# Minibinder substitutions against an SCP2 domain-containing protein

The target was an SCP2 domain-containing protein from Pseudomonadota.

Target sequence: MSLHPELAEHIEQAFPGRLAAPPQVAQDALTLILDNGVMLTVHYAAEDAYSLRWRTGLGPDAAEMGIDTAPTHPELATAPNHLHLDDGRVVPDPVTRVGANAAANLAALVEALLHDPLMKDKTA

Starting binder: SEAEARRRAARLFEEYLREKARTGGSFQDALESLKRRGIPEAVLRYFAYAVVAFRSGPEEFERFANQ

Co-folded model of the target and the binder:
């Protein structure tokens, strides 16, 4: 069973009034549109295998960032999970923890994105 | 070995992409099919990472595939 329907329900309950539209649950994905214009795409293959990508808006100049758990950056302190910045740098993940439950990780990310979509205060 | 598991997972990932393009099947259905085929958990773990890297973008997938 996909985790995405449960995650959608959890985020709706945890962030009332902060979503610009109902969560969109697809076959293998979840899309959230936050009230600050952030579009977050959630892919969970397993609780410890996820890709969480977001755009700061809809225009062609919107920043795009993401957190994922692919073991592609083993040198980072938070490996396997890591954050792709909008300028192409890859840095330690300041938000999610492999081993934490998926709802807790996603809620932490939504909270961070509502505060600062570029995560400047967490990556300075 | 990890290298063997990664190489085997890469082949299964290519198979998954072809099947998904042909039938639109879900990742969870593909994972259950691999489990029924007796694919070892170590290989399934790398299969899930391949899917994650693929969904994260072409640069991330290329990095995963070439390591």
């Amino acid at each position: 069973m996909s985790l995405h329907p449960e995650l959608a329900e959890h985020i709706e309950q945890a962030f009332p009034g902060r979503l610009a539209a109902p969560p969109q649950v697809a076959q293998d994905a979840l899309t959230l549109i936050l009230d600050n214009g952030v579009m977050l795409t959630v892919h969970y293959a397993a609780e410890d295998a996820y890709s969480l990508r977001w755009r700061t808006g809809l225009g062609p100049d919107a920043a795009e960032m993401g957190i994922d758990t692919a073991p592609t950056h083993p040198e980072l302190a938070t490996a396997p999970n890591h954050l792709h910045l909008d300028d192409g740098r890859v840095v330690p993940d300041p938000v999610t923890r492999v081993g934490a439950n998926a709802a807790a990780n996603l809620a932490a990310l939504v909270e961070a994105l509502l505060h600062d979509p570029l995560m400047k205060d967490k990556t300075a | 070995s990890e290298a063997e598991a990664r190489r085997r997972a890469a082949r299964l990932f290519e198979e998954y992409l072809r099947e998904k393009a042909r039938t639109g099947g879900s990742f969870q259905d593909a994972l259950e099919s691999l489990k029924r085929r007796g694919i070892p958990e170590a290989v399934l773990r790398y299969f899930a990472y391949a899917v994650v890297a693929f969904r994260s973008g072409p640069e991330e997938f290329e990095r995963f595939a070439n390591q």

All structures and changes in binding were predicted by computation, and none was measured in the lab.

## Trial 1: Ala53→Arg

Ala53→Arg sharply worsened predicted affinity. Ala53, in binder helix 3, had only grazed target Ala70, and with arginine the binder could not be placed reliably. A long, charged side chain probably lacked room there. The starting binder remained the template, the best design so far.

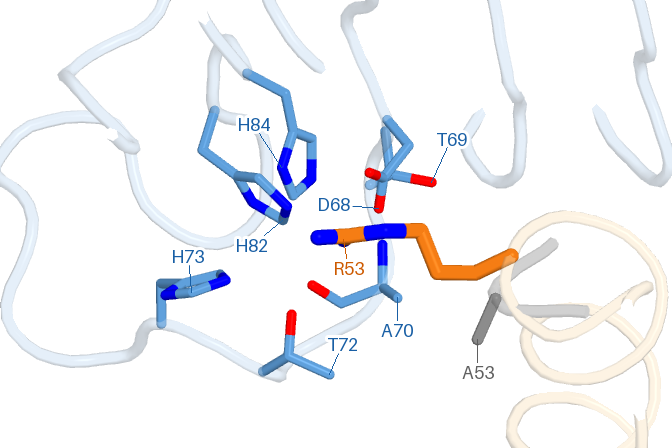
Ala53→Arg laid onto the template's pose near target Asp68, Ala70 and His82, with the old side chain gray, the new one orange and target residues blue. Here and below, any dashes link polar atoms that lie close in one sampled model; some don't hold up in repeat predictions, and the text doesn't count them.

## Trial 2: Glu60→Phe

Relative to the template, Glu60→Phe was predicted to disfavor complex formation. Glu60, in binder helix 4, had hydrogen-bonded to target Thr72, His73 and His82, despite lying near the like-charged Asp68. Phenylalanine instead rested against target His73 and His84, while binder Ser56 lost its hydrogen bonds to target Ser51 and Arg53. The bulky ring may have unseated this part of the binder.

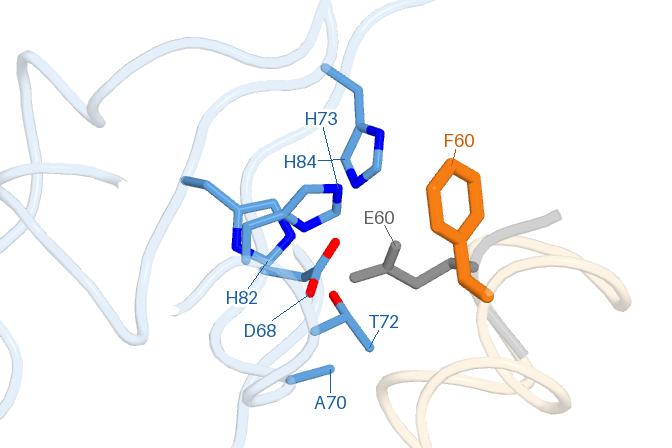
Glu60→Phe among target Asp68, Thr72, His73, His82 and His84.

## Trial 3: Val52→Ala

Computed affinity following Val52→Ala turned out far lower. Val52, in binder helix 3, had nestled against Ala49, Tyr50 and Asp68 on the target's strands. The alanine variant had no dependable bound arrangement, suggesting that valine's two methyl groups filled an important space.

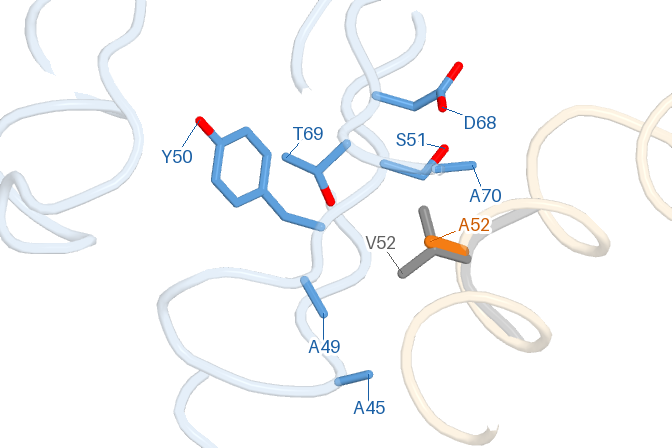
Val52→Ala laid onto the template's pose beside target Ala49, Tyr50 and Asp68.

## Trial 4: Ala48→Gln

With Ala48→Gln, predicted affinity improved. In binder helix 3, alanine had scarcely reached target Ala45 and Ala49, whereas glutamine packed against that Ala45. It made no hydrogen bond to the target, so its extra reach may have been the benefit. This variant became the template.

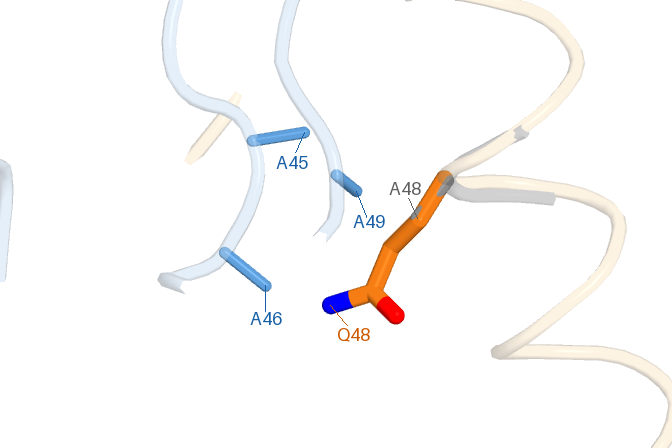
Ala48→Gln next to target Ala45, Ala46 and Ala49.

## Trial 5: Arg55→Asn

Compared with the template, Arg55→Asn strongly favored complex formation in the prediction. Arg55, in binder helix 3, had lain against target His43. Asparagine kept that contact and added a backbone hydrogen bond with target Ser51, perhaps because a shorter residue let the helix settle onto the strands. Binder Phe64 also gained packing with target Thr72, although other contacts lapsed, including that of Gln48 with target Ala45. The substitution was carried forward.

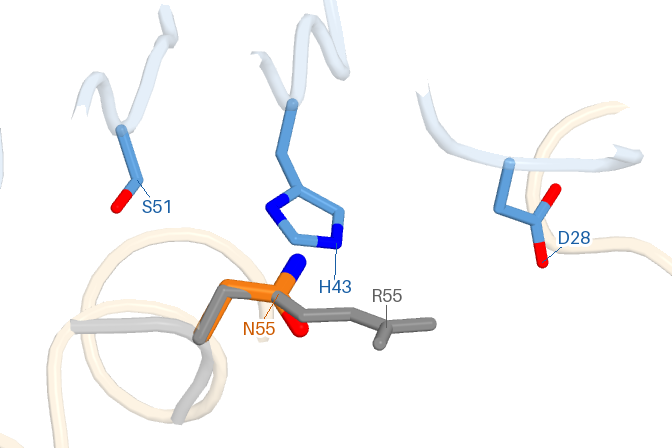
Arg55→Asn with target Asp28, His43 and Ser51.

## Trial 6: Arg45→Tyr

Arg45→Tyr greatly worsened modelled affinity. Arg45, in binder helix 3, had formed a salt bridge with target Asp48, while the neutral tyrosine found no consistent partner. New contacts from binder Arg6 and Tyr49 did not compensate. The missing charge may have contributed, as may a poor fit of the ring.

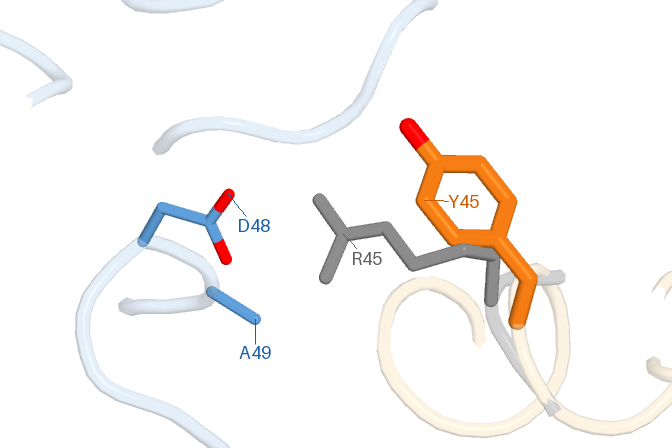
Arg45→Tyr near target Asp48 and Ala49.

## Trial 7: Arg63→Lys

Arg63→Lys seemed to leave predicted complex formation unaffected. In binder helix 4, lysine preserved arginine's packing against target Thr72 and His73 but lost its hydrogen bond to the Thr72 backbone. That bond therefore appeared dispensable. The template stayed as it was.

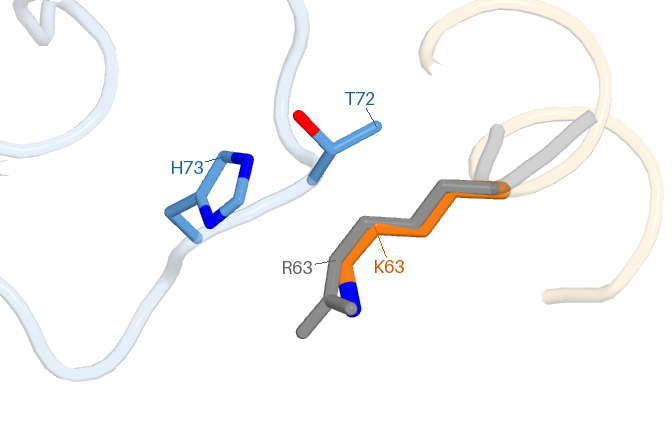
Arg63→Lys beside target Thr72 and His73.

## Trial 8: Asn55→Asp

Expected affinity following Asn55→Asp came out lower. Aspartate hydrogen-bonded to target His43 and touched target Ser51, but the backbone hydrogen bond disappeared, and binder Phe64 lost its hold on target Pro71 and Thr72. As the two side chains are similar in size, the likely problem was replacing a neutral amide with a negative charge.

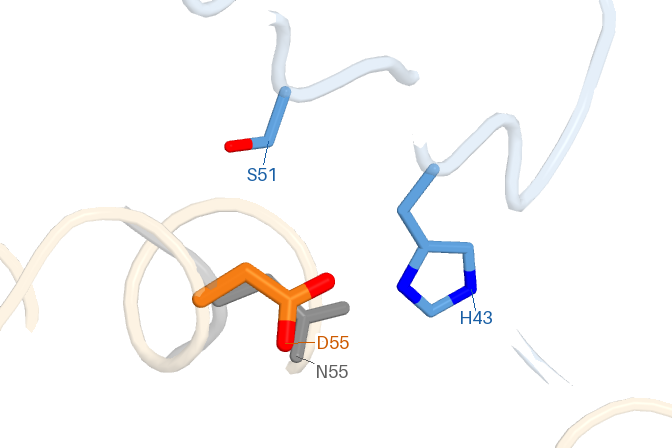
Asn55→Asp next to target His43 and Ser51.

## Trial 9: Phe64→Leu

With Phe64→Leu, predicted affinity was maintained. Leucine, in binder helix 4, covered target Pro71 and Thr72 as phenylalanine had, so an aromatic ring seemed unnecessary. Binder Gln67 lost contact with target Thr72, and the salt bridge from Arg45 to target Asp48 also vanished, suggesting that its loss alone did not explain trial 6. Leucine was not adopted.

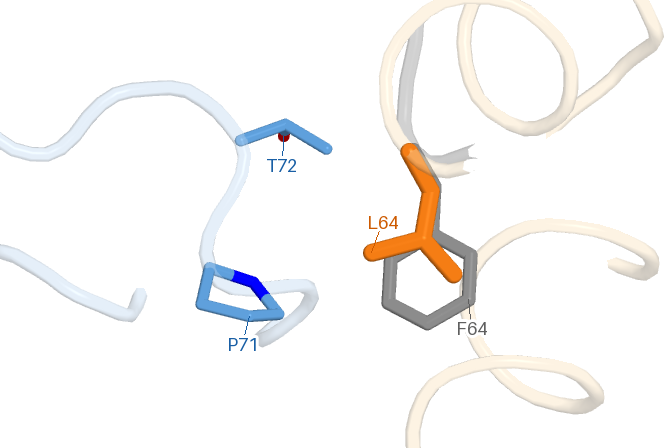
Phe64→Leu with target Pro71 and Thr72.

## Trial 10: Phe64→Ile

Relative to the template, Phe64→Ile disfavored modelled complex formation. Isoleucine still met target Pro71 and Thr72, but Thr72 lost its hydrogen bond from binder Arg63 and its packing with binder Gln67. Each loss had been tolerated separately, so the contacts gave no clear explanation. Branching next to the backbone, which leucine lacks, may have suited helix 4 poorly.

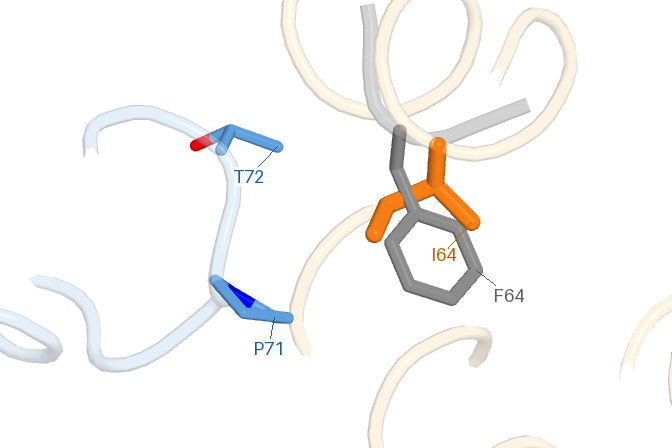
Phe64→Ile beside target Pro71 and Thr72.

## Trial 11: Ser26→Pro

Computed affinity after Ser26→Pro turned out essentially unchanged. Both residues leaned on target Gln27 from the loop before binder helix 2, which apparently tolerated a stiffer backbone and did not need the hydroxyl. The template kept serine.

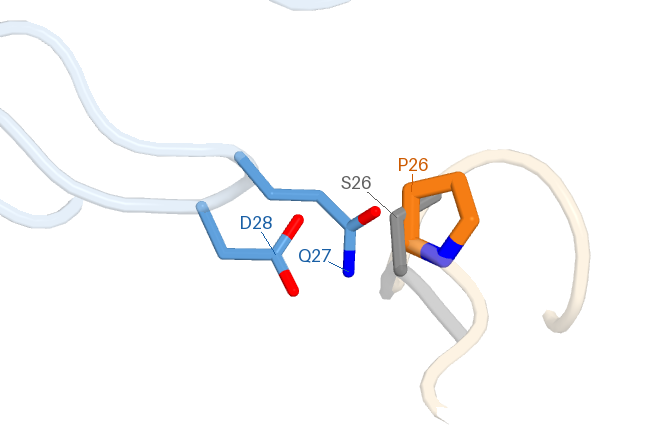
Ser26→Pro near target Gln27 and Asp28.

## Trial 12: Tyr49→Ala

Tyr49→Ala severely worsened predicted affinity. Tyr49, in binder helix 3, had packed against target Pro71, and without it no convincing complex emerged. Aromatic rings pair well with proline, and alanine was probably too small to replace that surface.

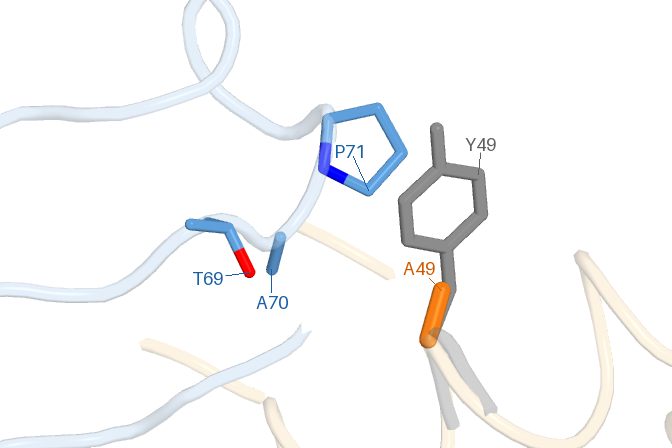
Tyr49→Ala laid onto the template's pose by target Thr69, Ala70 and Pro71.

## Trial 13: Glu60→Val

Glu60→Val was predicted to leave complex formation about the same. Valine gave up the hydrogen bonds to target Thr72 and His82 and only brushed the surface. Relief of repulsion from target Asp68 may have offset the loss, without the bulk that phenylalanine had brought. Glutamate remained in the template.

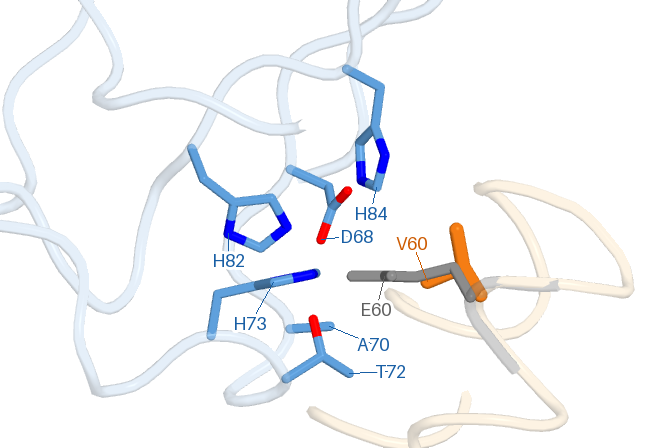
Glu60→Val among target Asp68, Ala70, Thr72, His82 and His84.

## Trial 14: Ser26→Arg

Modelled affinity following Ser26→Arg was roughly unchanged. Like serine and proline, arginine lay against target Gln27, and its charge formed no salt bridge with the neighboring Asp28. This loop position seemed largely indifferent to its side chain, and the substitution was not kept.

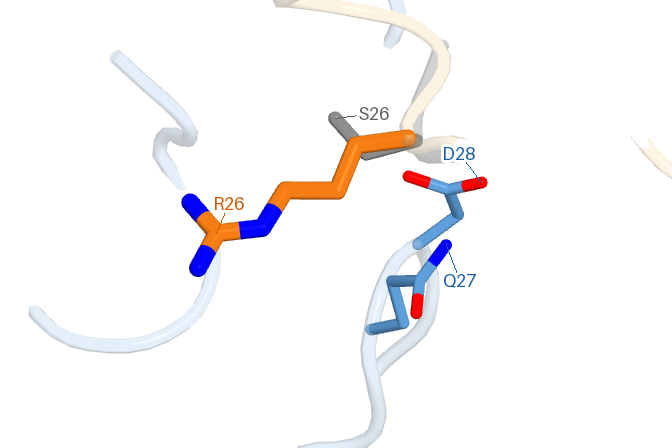
Ser26→Arg beside target Gln27 and Asp28.

## Trial 15: Phe64→Val

With Phe64→Val, predicted affinity worsened greatly. Valine lost the packing against target Pro71 and only skimmed target Ala70 and Thr72. It branches like isoleucine but is shorter, so it probably combined an awkward shape with insufficient reach.

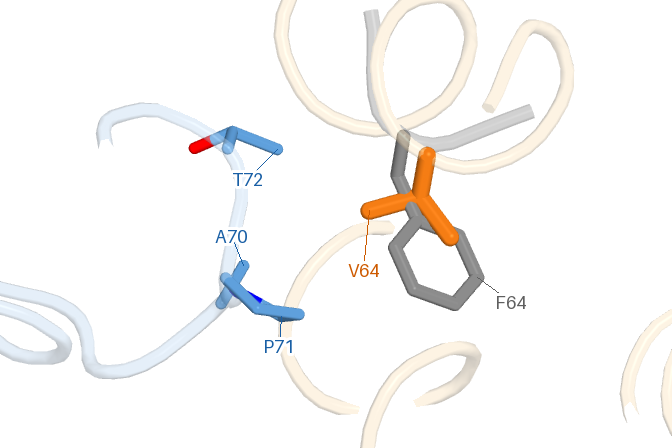
Phe64→Val near target Ala70, Pro71 and Thr72.

## Trial 16: Val51→Phe

Relative to the template, Val51→Phe was predicted to favor complex formation. Val51, in binder helix 3, had made only marginal contact with target Ala45. Phenylalanine spread across target Asp28, His43 and Ala45, apparently filling unused space. Binder Lys20 gained a hydrogen bond to target Gln27 as binder Gly25 lost one, and Gln48 regained its packing with target Ala45. This variant became the template.

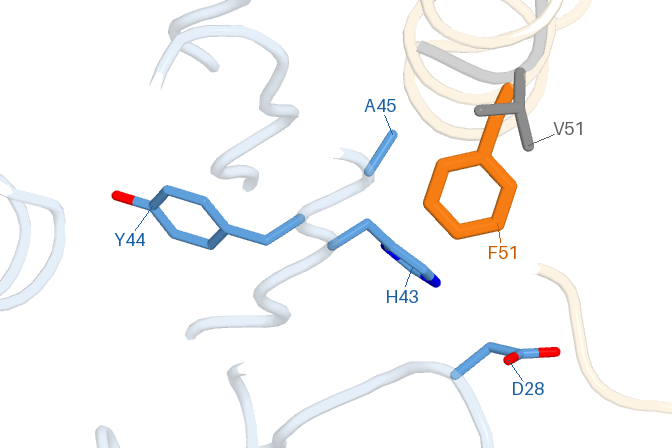
Val51→Phe with target Asp28, His43, Tyr44 and Ala45.

## Ala48→Gln + Val51→Phe + Arg55→Asn

The best design overall carried these three substitutions in helix 3. It had a confidently modelled interface and was predicted to bind far better than the starting binder.

Final binder: SEAEARRRAARLFEEYLREKARTGGSFQDALESLKRRGIPEAVLRYFQYAFVAFNSGPEEFERFANQ

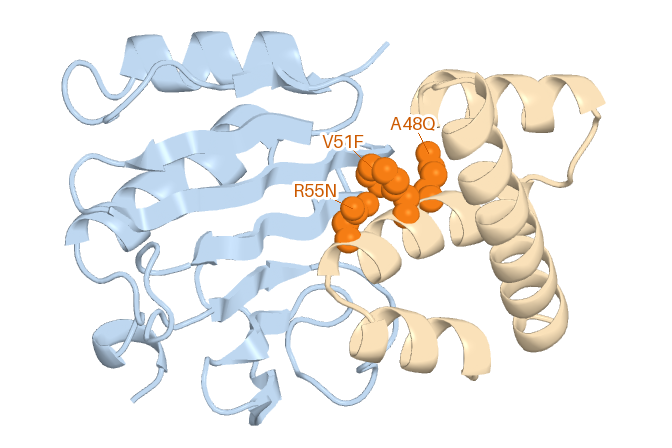
The final complex, with the target pale blue, the binder pale orange and the side chains from Ala48→Gln + Val51→Phe + Arg55→Asn as orange spheres.

## What the predictions favored

The predictions favored a close fit of binder helix 3 against the target's strands: glutamine at 48 and phenylalanine at 51 reaching target Ala45, valine at 52 against target Tyr50 and its neighbors, a small alanine at 53, and a short, neutral asparagine at 55 beside target His43 and Ser51. Arginine was much preferred to tyrosine at binder position 45.

Target Pro71 was best covered by binder Tyr49 together with phenylalanine or leucine at 64. Binder Lys20, Phe27, Gln28 and Ser56 supplied further contacts but were never varied. Binder position 26 accepted serine, proline or arginine, position 60 glutamate or valine, and position 63 arginine or lysine.

The predictions argued against trimming binder positions 49 or 52 to alanine, adding bulk at 53 or 60, placing arginine or aspartate at 55, and using a side chain branched next to the backbone at 64.